An antibody Fv against eIF3 subunit M

The target was subunit M of eukaryotic translation initiation factor 3 from Schizosaccharomyces pombe, part of the machinery that starts protein synthesis. The site was a mostly helical surface mixing acidic and polar side chains with small alanines.

The target sequence, possibly one domain of the protein, was: DDEQSFAFLLEAVKMDNSTADEAVRELVQRAVNSPKYFFFDDIVTLPPVQQLEQSTLQLLGILSGGMTDDYVSWVAENHAHCQHQKFDEDAIARKMKLLTIASLATQAPNNTLSYGDVAKSLKIDENEVELWIIDVIRAGLVEGRMSQLTKTLSIHRSSY

The starting Fv was: VH: EVTLKESGPALVKPTQTLTLTCTFSGFSLSTRGVGVGWIRQPPGKALEWLAHIYWNDDKYYNPSLKNRLTISKDTSKNQVVLTMTNMDPVDTATYYCARIYYGSYFDYWGQGTMVTVSS VL: DIQMTQSPSSLSASVGDRVTITCLASQSISSYLAWYQQKPGKAPKLLIYAASSLQSGVPSRFSGSGSGTDYTLTISSLQPEDFATYYCQQSYSTPRTFGGGTKVEIK

Predicted structure:
């Protein structure tokens, strides 16, 4: 039901460049906070979205093409903005880790992504990596096979 | 082993542009999360943040001075440059550069350079 | 801008005394607060970050506490080398702002 209302809102903003500012802000808030929405190019390019505050546009740019480190420095400069816009800093941090793994997977040489590279990029302990890989696979961003023996992810497909 | 050092003129005339260079060692702006910023302190007064720049070239300026400040970096030279236009005697201060890591606090500071703005 | 108000502006204390310095933010800053020590003629030195975390190499007699708008730096047993001015700084909102400072003098 929330997914249906989000889809209607997104479609409404896509079809009408004069969409009310409140609806555009609700779209962005729901997209950045959603654990299920990952493809921000569709949002950042919308003309009414381009009229939002620079801080919001920077976040959308990070979500569409950045890495975890870009978000960490952005959020440190924008705690008050996140509170004002009702952006869930922790939900966005989680999303950025998943998007970072998906980006690494797309670029992985020989379709093999090491747990060490994931841990380094996400700034986490290597023993946490498999839980994050499970989450990125469940999100539909990556298909692949984990090997604890070799500490690698063999990538079959990346949609990101 | 992290060090930062400010360089630039000690005396500037009113209306002139101040250019300050921070040269640092023991870290690189190619490292994710790292930035360098500028803070000033007028004699006997409190610290005032001016600007900082991150490894990814994101820049943040004090809004009260935004029209007067430009910050840039040269990662290969381990340098960050601050330019401040239209200097005035009230801008007389010690200018510090400092490292910021993931946006929270300034953990390493240079020794500072005193800039006097006088006719 | 978030205004940071330090008190007292100066104090005198004896070696061994417990010293408390306070910093009030004009709005909640959610523990995004640092404390710096500055000795005459020197650059500031980071003591405490995230309101209560002790920076590496800082003596354990320094501690930070507080939440919301009210923050405190405590020196549990003042030493002669603690003569300095102390500043708080919020990193919750741009621009980053510093308190006016507290000058600690040793009697």
């Amino acid at each position: 039901d929330d997914e249906q209302s989000f889809a209607f809102l997104l479609e409404a903003v896509k079809m009408d460049n004069s969409t009310a500012d409140e609806a555009v802000r609700e779209l962005v808030q729901r997209a950045v906070n959603s654990p299920k929405y990952f493809f921000f190019d569709d949002i950042v390019t919308l003309p009414p979205v381009q009229q939002l505050e620079q801080s919001t546009l920077q976040l959308l740019g990070i979500l569409s093409g950045g890495m975890t480190d870009d978000y960490v420095s952005w959020v440190a400069e924008n705690h008050a903005h996140c509170q004002h816009q009702k952006f869930d800093e922790d939900a966005i941090a989680r999303k950025m880790k998943l998007l970072t793994i998906a980006s690494l997977a797309t670029q992985a040489p020989n379709n093999t992504l090491s747990y060490g590279d994931v841990a380094k990029s996400l700034k986490i302990d290597e023993n946490e990596v498999e839980l994050w890989i499970i989450d990125v696979i469940r999100a539909g961003l990556v298909e692949g096979r984990m090997s604890q023996l070799t500490k690698t992810l063999s990538i079959h497909r990346s949609s990101y | 082993e992290v060090t930062l050092k400010e360089s630039g003129p000690a005396l500037v005339k009113p209306t002139q542009t101040l250019t300050l260079t921070c040269t640092f060692s023991g870290f690189s702006l190619s490292t994710r999360g790292v930035g360098v910023g500028w803070i000033r302190q007028p004699p006997g007064k409190a610290l005032e943040w001016l600007a900082h720049i991150y490894w990814n070239d994101d820049k943040y300026y004090n809004p009260s001075l935004k029209n007067r400040l430009t910050i840039s970096k040269d990662t290969s030279k381990n340098q960050v440059v601050l330019t401040m236009t239209n200097m005035d005697p009230v801008d007389t201060a010690t200018y510090y550069c400092a490292r910021i890591y993931y946006g929270s606090y300034f953990d390493y500071w240079g020794q500072g350079t005193m800039v006097t703005v006088s006719s | 801008d978030i205004q940071m108000t330090q008190s007292p502006s100066s104090l005198s204390a004896s070696v061994g005394d417990r010293v408390t310095i306070t910093c009030l933010a004009s709005q909640s800053i959610s523990s995004y607060l640092a404390w710096y020590q500055q000795k005459p003629g020197k650059a500031p030195k980071l003591l405490i970050y995230a309101a209560s975390s002790l920076q590496s190499g800082v003596p354990s007699r320094f501690s930070g506490s507080g939440s919301g708008t009210d923050y405190t730096l405590t020196i549990s047993s003042l030493q002669p080398e603690d003569f300095a001015t102390y500043y708080c700084q919020q990193s919750y909102s741009t621009p980053r702002t510093f308190g006016g400072g507290t000058k600690v003098e040793i009697k």

All structures and binding outcomes described here came from computation rather than measurement. Binder residues carry H: for the heavy chain or L: for the light chain, while target residues have no prefix. Numbering is sequential along each chain and follows no antibody scheme. Each mutant was made from the best design so far, beginning with an Fv that could not be placed reliably on the target.

The H:glycine 103 to asparagine replacement left predicted affinity as poor as before. It added a polar side chain to CDR-H3, but neither version settled into a credible complex, so there were no contacts to compare. The starting design was kept.

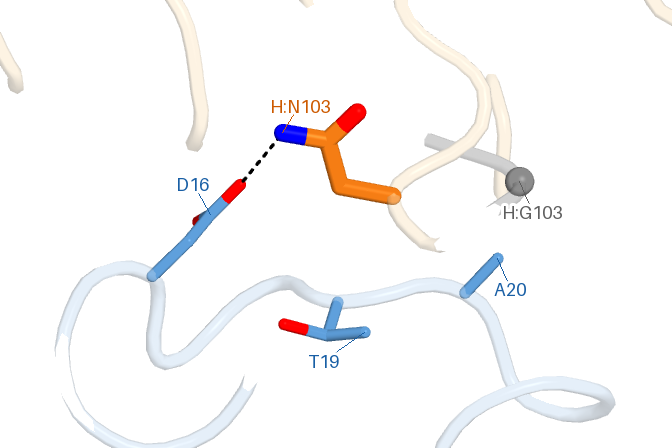
H:glycine 103 to asparagine is shown with the old binder laid onto the new pose, the old residue gray, the new orange, and target Asp16, Thr19 and Ala20 blue. Each close-up shows one of several predicted models, with close polar atoms joined by dashes; the text counts only contacts that most of the models share.

When H:tyrosine 101 was changed to proline, predicted recognition of the target improved greatly. The Fv now took a defined position, although H:Pro101 itself made no lasting contact. Proline restricts the backbone and is much smaller than tyrosine, so it may have helped by reshaping CDR-H3. The replacement was carried forward.

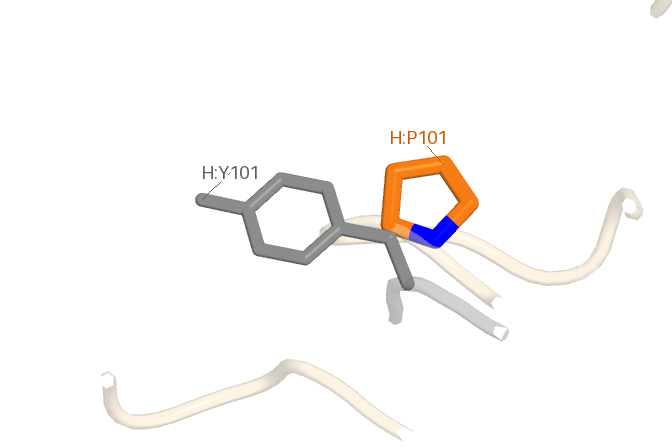
H:tyrosine 101 to proline is shown, with no target residue near enough to draw.

With H:histidine 52 to asparagine and H:proline 101 to glycine, predicted binding improved. In CDR-H2, H:His52 had both lain against Glu77 and hydrogen-bonded to it. The smaller H:Asn52 kept just the bond, its amide being a suitable donor for a carboxylate. H:Gly101 had no steady partner, and H:Trp55 and H:Tyr102 lost their packing against Asp69. The contacts did not explain the gain, but proline was evidently not essential. Both replacements were kept.

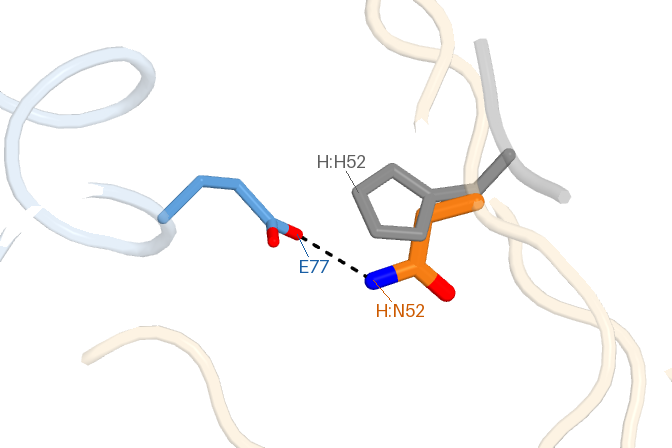
H:histidine 52 to asparagine is shown beside target Glu77.

As for H:glycine 101 to tyrosine with L:serine 91 to tyrosine, modelled binding suffered badly. L:Ser91 in CDR-L3 had just grazed Ala76 and His79, and the mutant could no longer be placed reliably. A ring may have been too large so close to the helix, but its effect could not be separated from that of H:Tyr101. The pair was dropped.

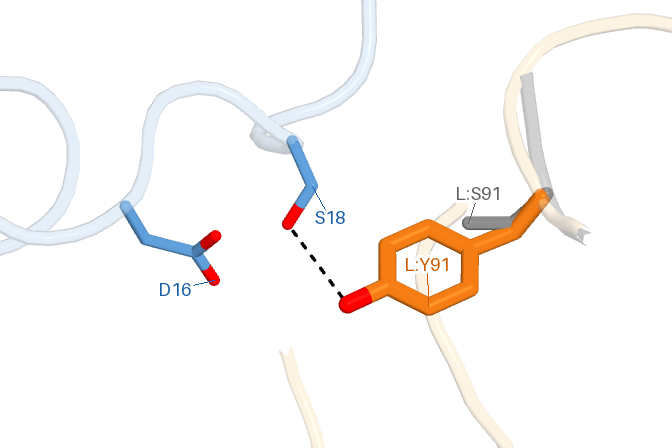
L:serine 91 to tyrosine is shown near target Asp16 and Ser18, with the old binder laid onto the new pose.

Between the best design so far and a mutant carrying H:glycine 101 to tyrosine and L:serine 93 to arginine, the better predicted binder was probably the former. L:Arg93 rested against Ala80, which the serine had only brushed, and H:Tyr101 just reached Lys123. H:Arg32 also gained packing against Met67, and H:Trp55 against Asp69. These added contacts did not account for the likely decline, and neither replacement was kept.

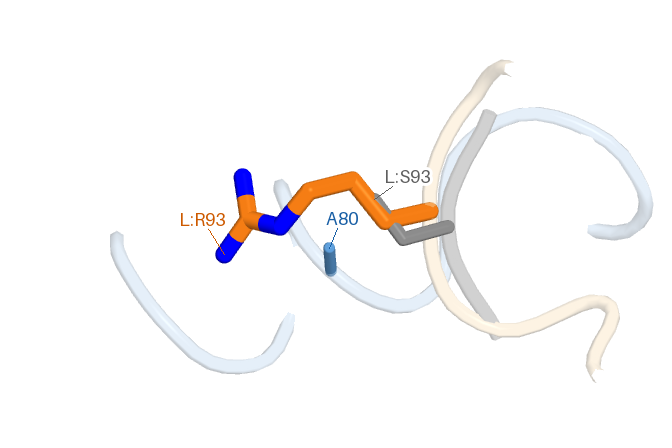
L:serine 93 to arginine is shown beside target Ala80.

According to the structural model, H:aspartate 58 to lysine with H:glycine 101 to tyrosine sharply decreased binding. Neither old residue had touched the target consistently, yet the mutant lost its defined position. The charge reversal in CDR-H2 or the added bulk in CDR-H3 may have disturbed neighbours that did make contact. The mutant was set aside.

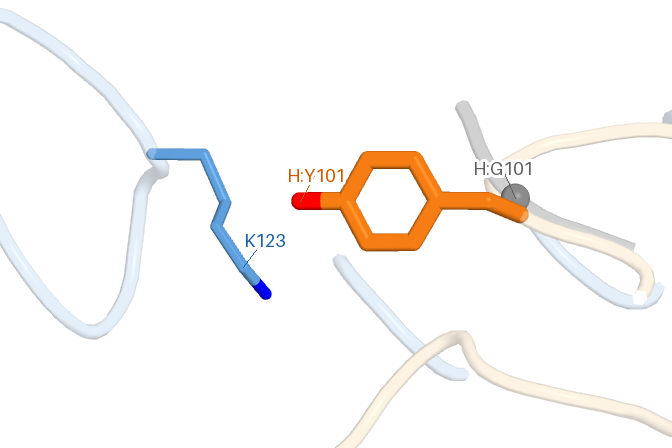
H:glycine 101 to tyrosine is shown with target Lys123.

The replacements H:glycine 33 to leucine and L:tyrosine 92 to isoleucine severely compromised predicted affinity. L:Tyr92 had lain across His79, Ala80 and Gln83, with a main-chain hydrogen bond to the backbone of Ala80, while H:Gly33 in CDR-H1 had skimmed Asp69 and Ser73. No trustworthy complex remained. A branched isoleucine may have been a poor substitute for a flat ring on the helix, or leucine may have found no room in place of glycine. Both were discarded.

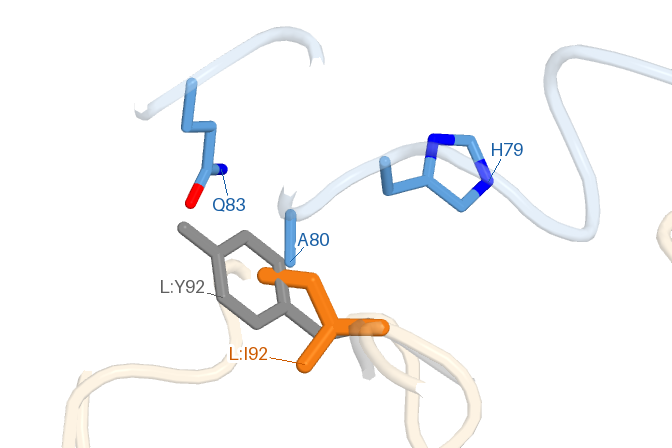
L:tyrosine 92 to isoleucine is shown with target His79, Ala80 and Gln83.

When H:aspartate 58 was changed to asparagine and H:glycine 101 to tyrosine, predicted recognition deteriorated greatly. Again the Fv could not be placed, although neither old residue had held a steady contact. Asparagine keeps the shape of aspartate without its charge, so the charge of H:Asp58 may have mattered indirectly. However, both mutants at that position also carried H:Tyr101, which left the cause open. The best design so far stood.

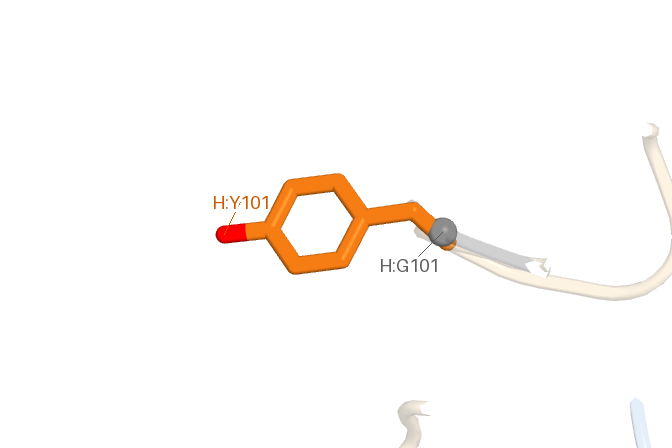
H:glycine 101 to tyrosine is shown with the old binder laid onto the new pose and no target residue in range.

With H:threonine 31 to aspartate, H:glycine 101 to tyrosine, L:serine 30 to arginine and L:threonine 94 to histidine, computed binding improved. L:Ser30 in CDR-L1 had scarcely reached Gln83, and L:Thr94 in CDR-L3 had scarcely reached Glu77. The longer L:Arg30 and L:His94 each lay against the same partner and hydrogen-bonded to it, as suits donors facing an amide and a carboxylate. H:Asp31, like the threonine, made no lasting contact, and H:Tyr101 brushed Lys123.

Elsewhere, H:Trp55 regained its packing against Asp69, and H:Ser104 traded packing against Ala76 for a hydrogen bond to its backbone. The light-chain bonds were a plausible source of the gain, though no replacement was isolated. All four were carried forward, so H:Tyr101 was tolerable in this setting.

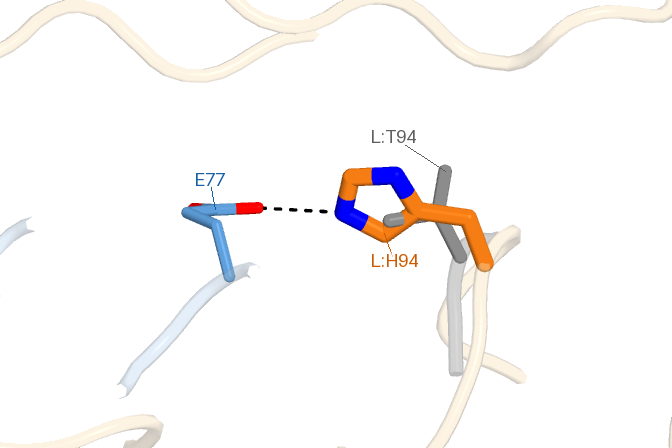
L:threonine 94 to histidine is shown beside target Glu77.

In the case of H:tyrosine 102 to leucine, predicted binding suffered heavily. This CDR-H3 tyrosine had hydrogen-bonded to Asp69 and nestled against Asp69, Val72 and Lys123. Leucine, shorter and without a hydroxyl, only grazed Val72 and Ala76. H:Arg32 lost its salt bridge to Asp69, and H:Trp55 lost its packing there and its hydrogen bond to Ser73, leaving them leaning on Asp70 and Ser73 respectively. In this design the tyrosine seemed to support the polar network around Asp69, and it was retained.

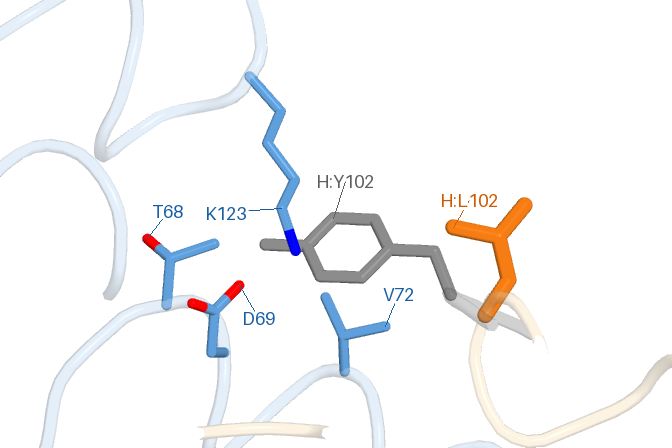
H:tyrosine 102 to leucine is shown with target Thr68, Asp69, Val72 and Lys123.

Between the best design so far and a mutant with H:glycine 33 to glutamine, H:serine 104 to alanine and L:serine 93 to glutamine, the better predicted binder was by far the former. H:Ser104 had hydrogen-bonded to His79 and the backbone of Ala76, H:Gly33 had sat lightly against Asp69 and Ser73, and L:Ser93 had brushed Ala80. The mutant had no dependable placement and was dropped. Losing the H:Ser104 hydroxyl or again enlarging H:Gly33 could have been responsible, but neither was tested alone.

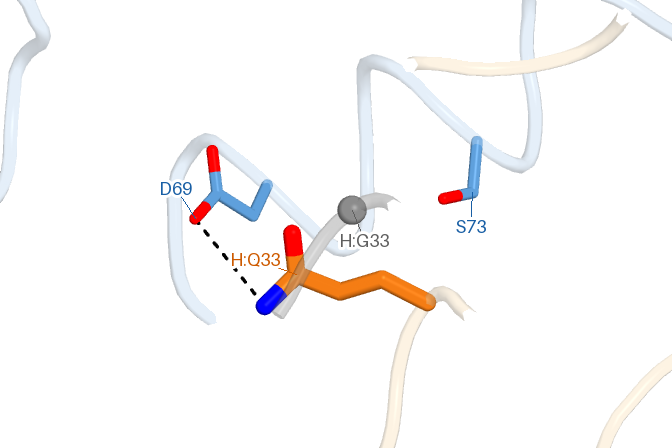
H:glycine 33 to glutamine is shown with target Asp69 and Ser73.

According to the structural model, H:glycine 35 to alanine increased binding. Neither residue at this CDR-H1 position made steady contact, and the only change at the interface was that H:Ser104 again fitted against Ala76. The methyl group may have filled a space within the Fv or steadied the backbone beneath the binding loops. It was carried forward.

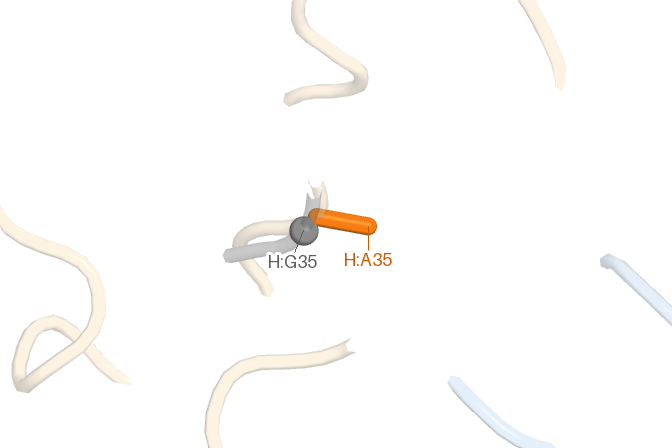
H:glycine 35 to alanine is shown, with no target residue close enough to appear.

The replacements H:tyrosine 102 to leucine and L:histidine 94 to threonine slightly boosted predicted affinity. H:Leu102 kept the packing against Lys123 but gave up the tyrosine's contacts with Asp69 and Val72, and L:Thr94 only brushed Glu77, to which the histidine had bonded. These losses did not explain the gain. This time, though, H:Arg32 and H:Trp55 held their contacts around Asp69. H:Ala35, L:Thr94 or both may have let the interface accommodate a leucine that had earlier been costly. Both replacements were kept.

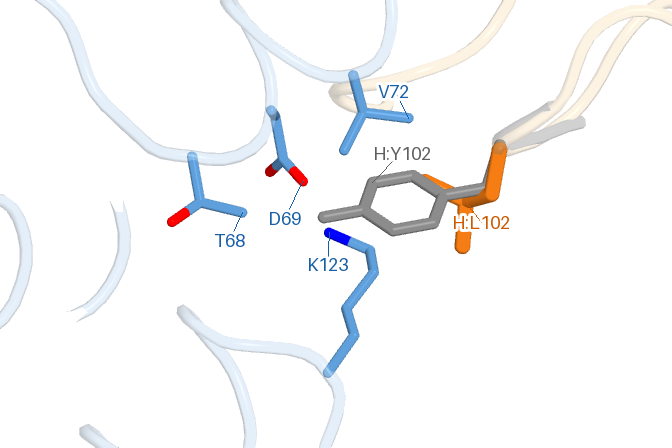
H:tyrosine 102 to leucine is shown among target Thr68, Asp69, Val72 and Lys123.

When L:serine 93 was changed to tyrosine, predicted recognition deteriorated. The ring settled against Ala80, which the serine had hardly touched, and L:Tyr92 gained a hydrogen bond to Gln83. However, H:Trp55 lost its packing against Asp69, and H:Ser104 lost both its packing against Ala76 and its bond to His79. The bulk may have shifted the Fv at the heavy chain's expense. The serine stayed.

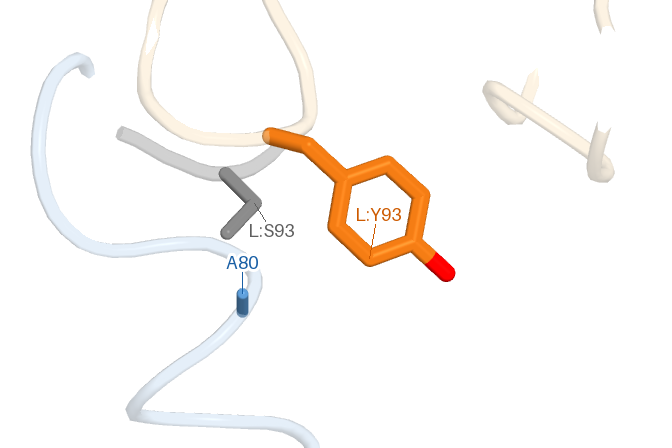
L:serine 93 to tyrosine is shown beside target Ala80.

With H:asparagine 56 to histidine, predicted binding held about steady. In CDR-H2, H:Asn56 had made glancing contact with Asp70, and H:His56 touched Asp70 and Ser73 just as lightly. The position seemed peripheral, and the replacement was not adopted.

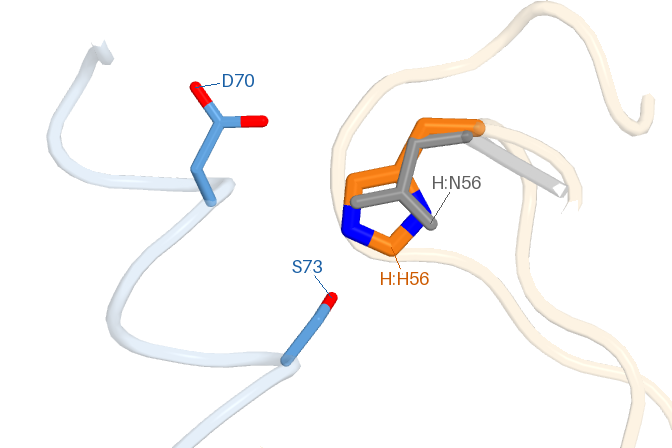
H:asparagine 56 to histidine is shown with target Asp70 and Ser73.

The best design overall differed from the start by H:Asp31, H:Ala35, H:Asn52, H:Leu102 and L:Arg30. It had a confidently modelled interface and was predicted to bind far better than the starting Fv.

Its sequence was: VH: EVTLKESGPALVKPTQTLTLTCTFSGFSLSDRGVAVGWIRQPPGKALEWLANIYWNDDKYYNPSLKNRLTISKDTSKNQVVLTMTNMDPVDTATYYCARIYLGSYFDYWGQGTMVTVSS VL: DIQMTQSPSSLSASVGDRVTITCLASQSIRSYLAWYQQKPGKAPKLLIYAASSLQSGVPSRFSGSGSGTDYTLTISSLQPEDFATYYCQQSYSTPRTFGGGTKVEIK

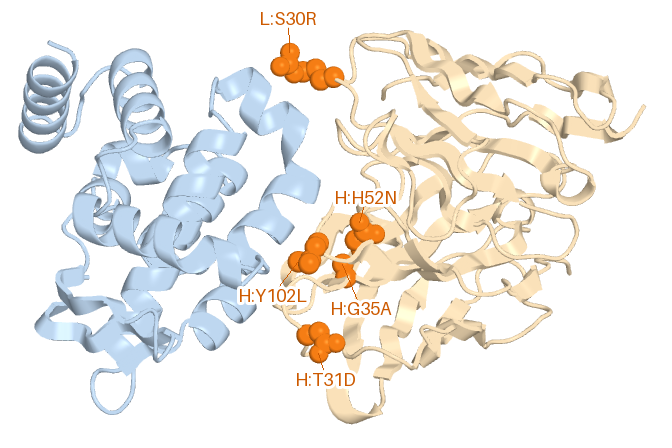
The final complex is shown with the target pale blue, the binder pale orange and the side chains that differ from the start as orange spheres.

The predictions favored a binder that met the target's acidic residues with positive charges and hydrogen-bond donors. H:Arg32 formed salt bridges with Asp69 and Asp70, while H:Trp55 covered both and bonded to Ser73. Glu77 took a salt bridge from L:Arg96, hydrogen bonds from H:Asn52 and H:Tyr54, and packing from H:Tyr60. Further along, aromatic and long polar side chains carried the interface: L:Tyr92 lay over His79, Ala80 and Gln83, L:Tyr32 bonded to His79 and Glu89, and L:Arg30 to Gln83. Several of these were never varied, so their roles rested on the modelled contacts alone.

The predictions also favored small residues close to the helix, namely H:Gly33, H:Ser104, L:Ser91 and L:Ser93, with H:Ala35 behind the interface. The packing against Lys123 could come from H:Tyr102 or, in a suitable background, H:Leu102. Bulk in place of L:Ser93 was disfavored even when it added contacts. Enlarging H:Gly33 or L:Ser91 and replacing H:Asp58, H:Ser104 or L:Tyr92 also looked best avoided, though that evidence came only from combined replacements.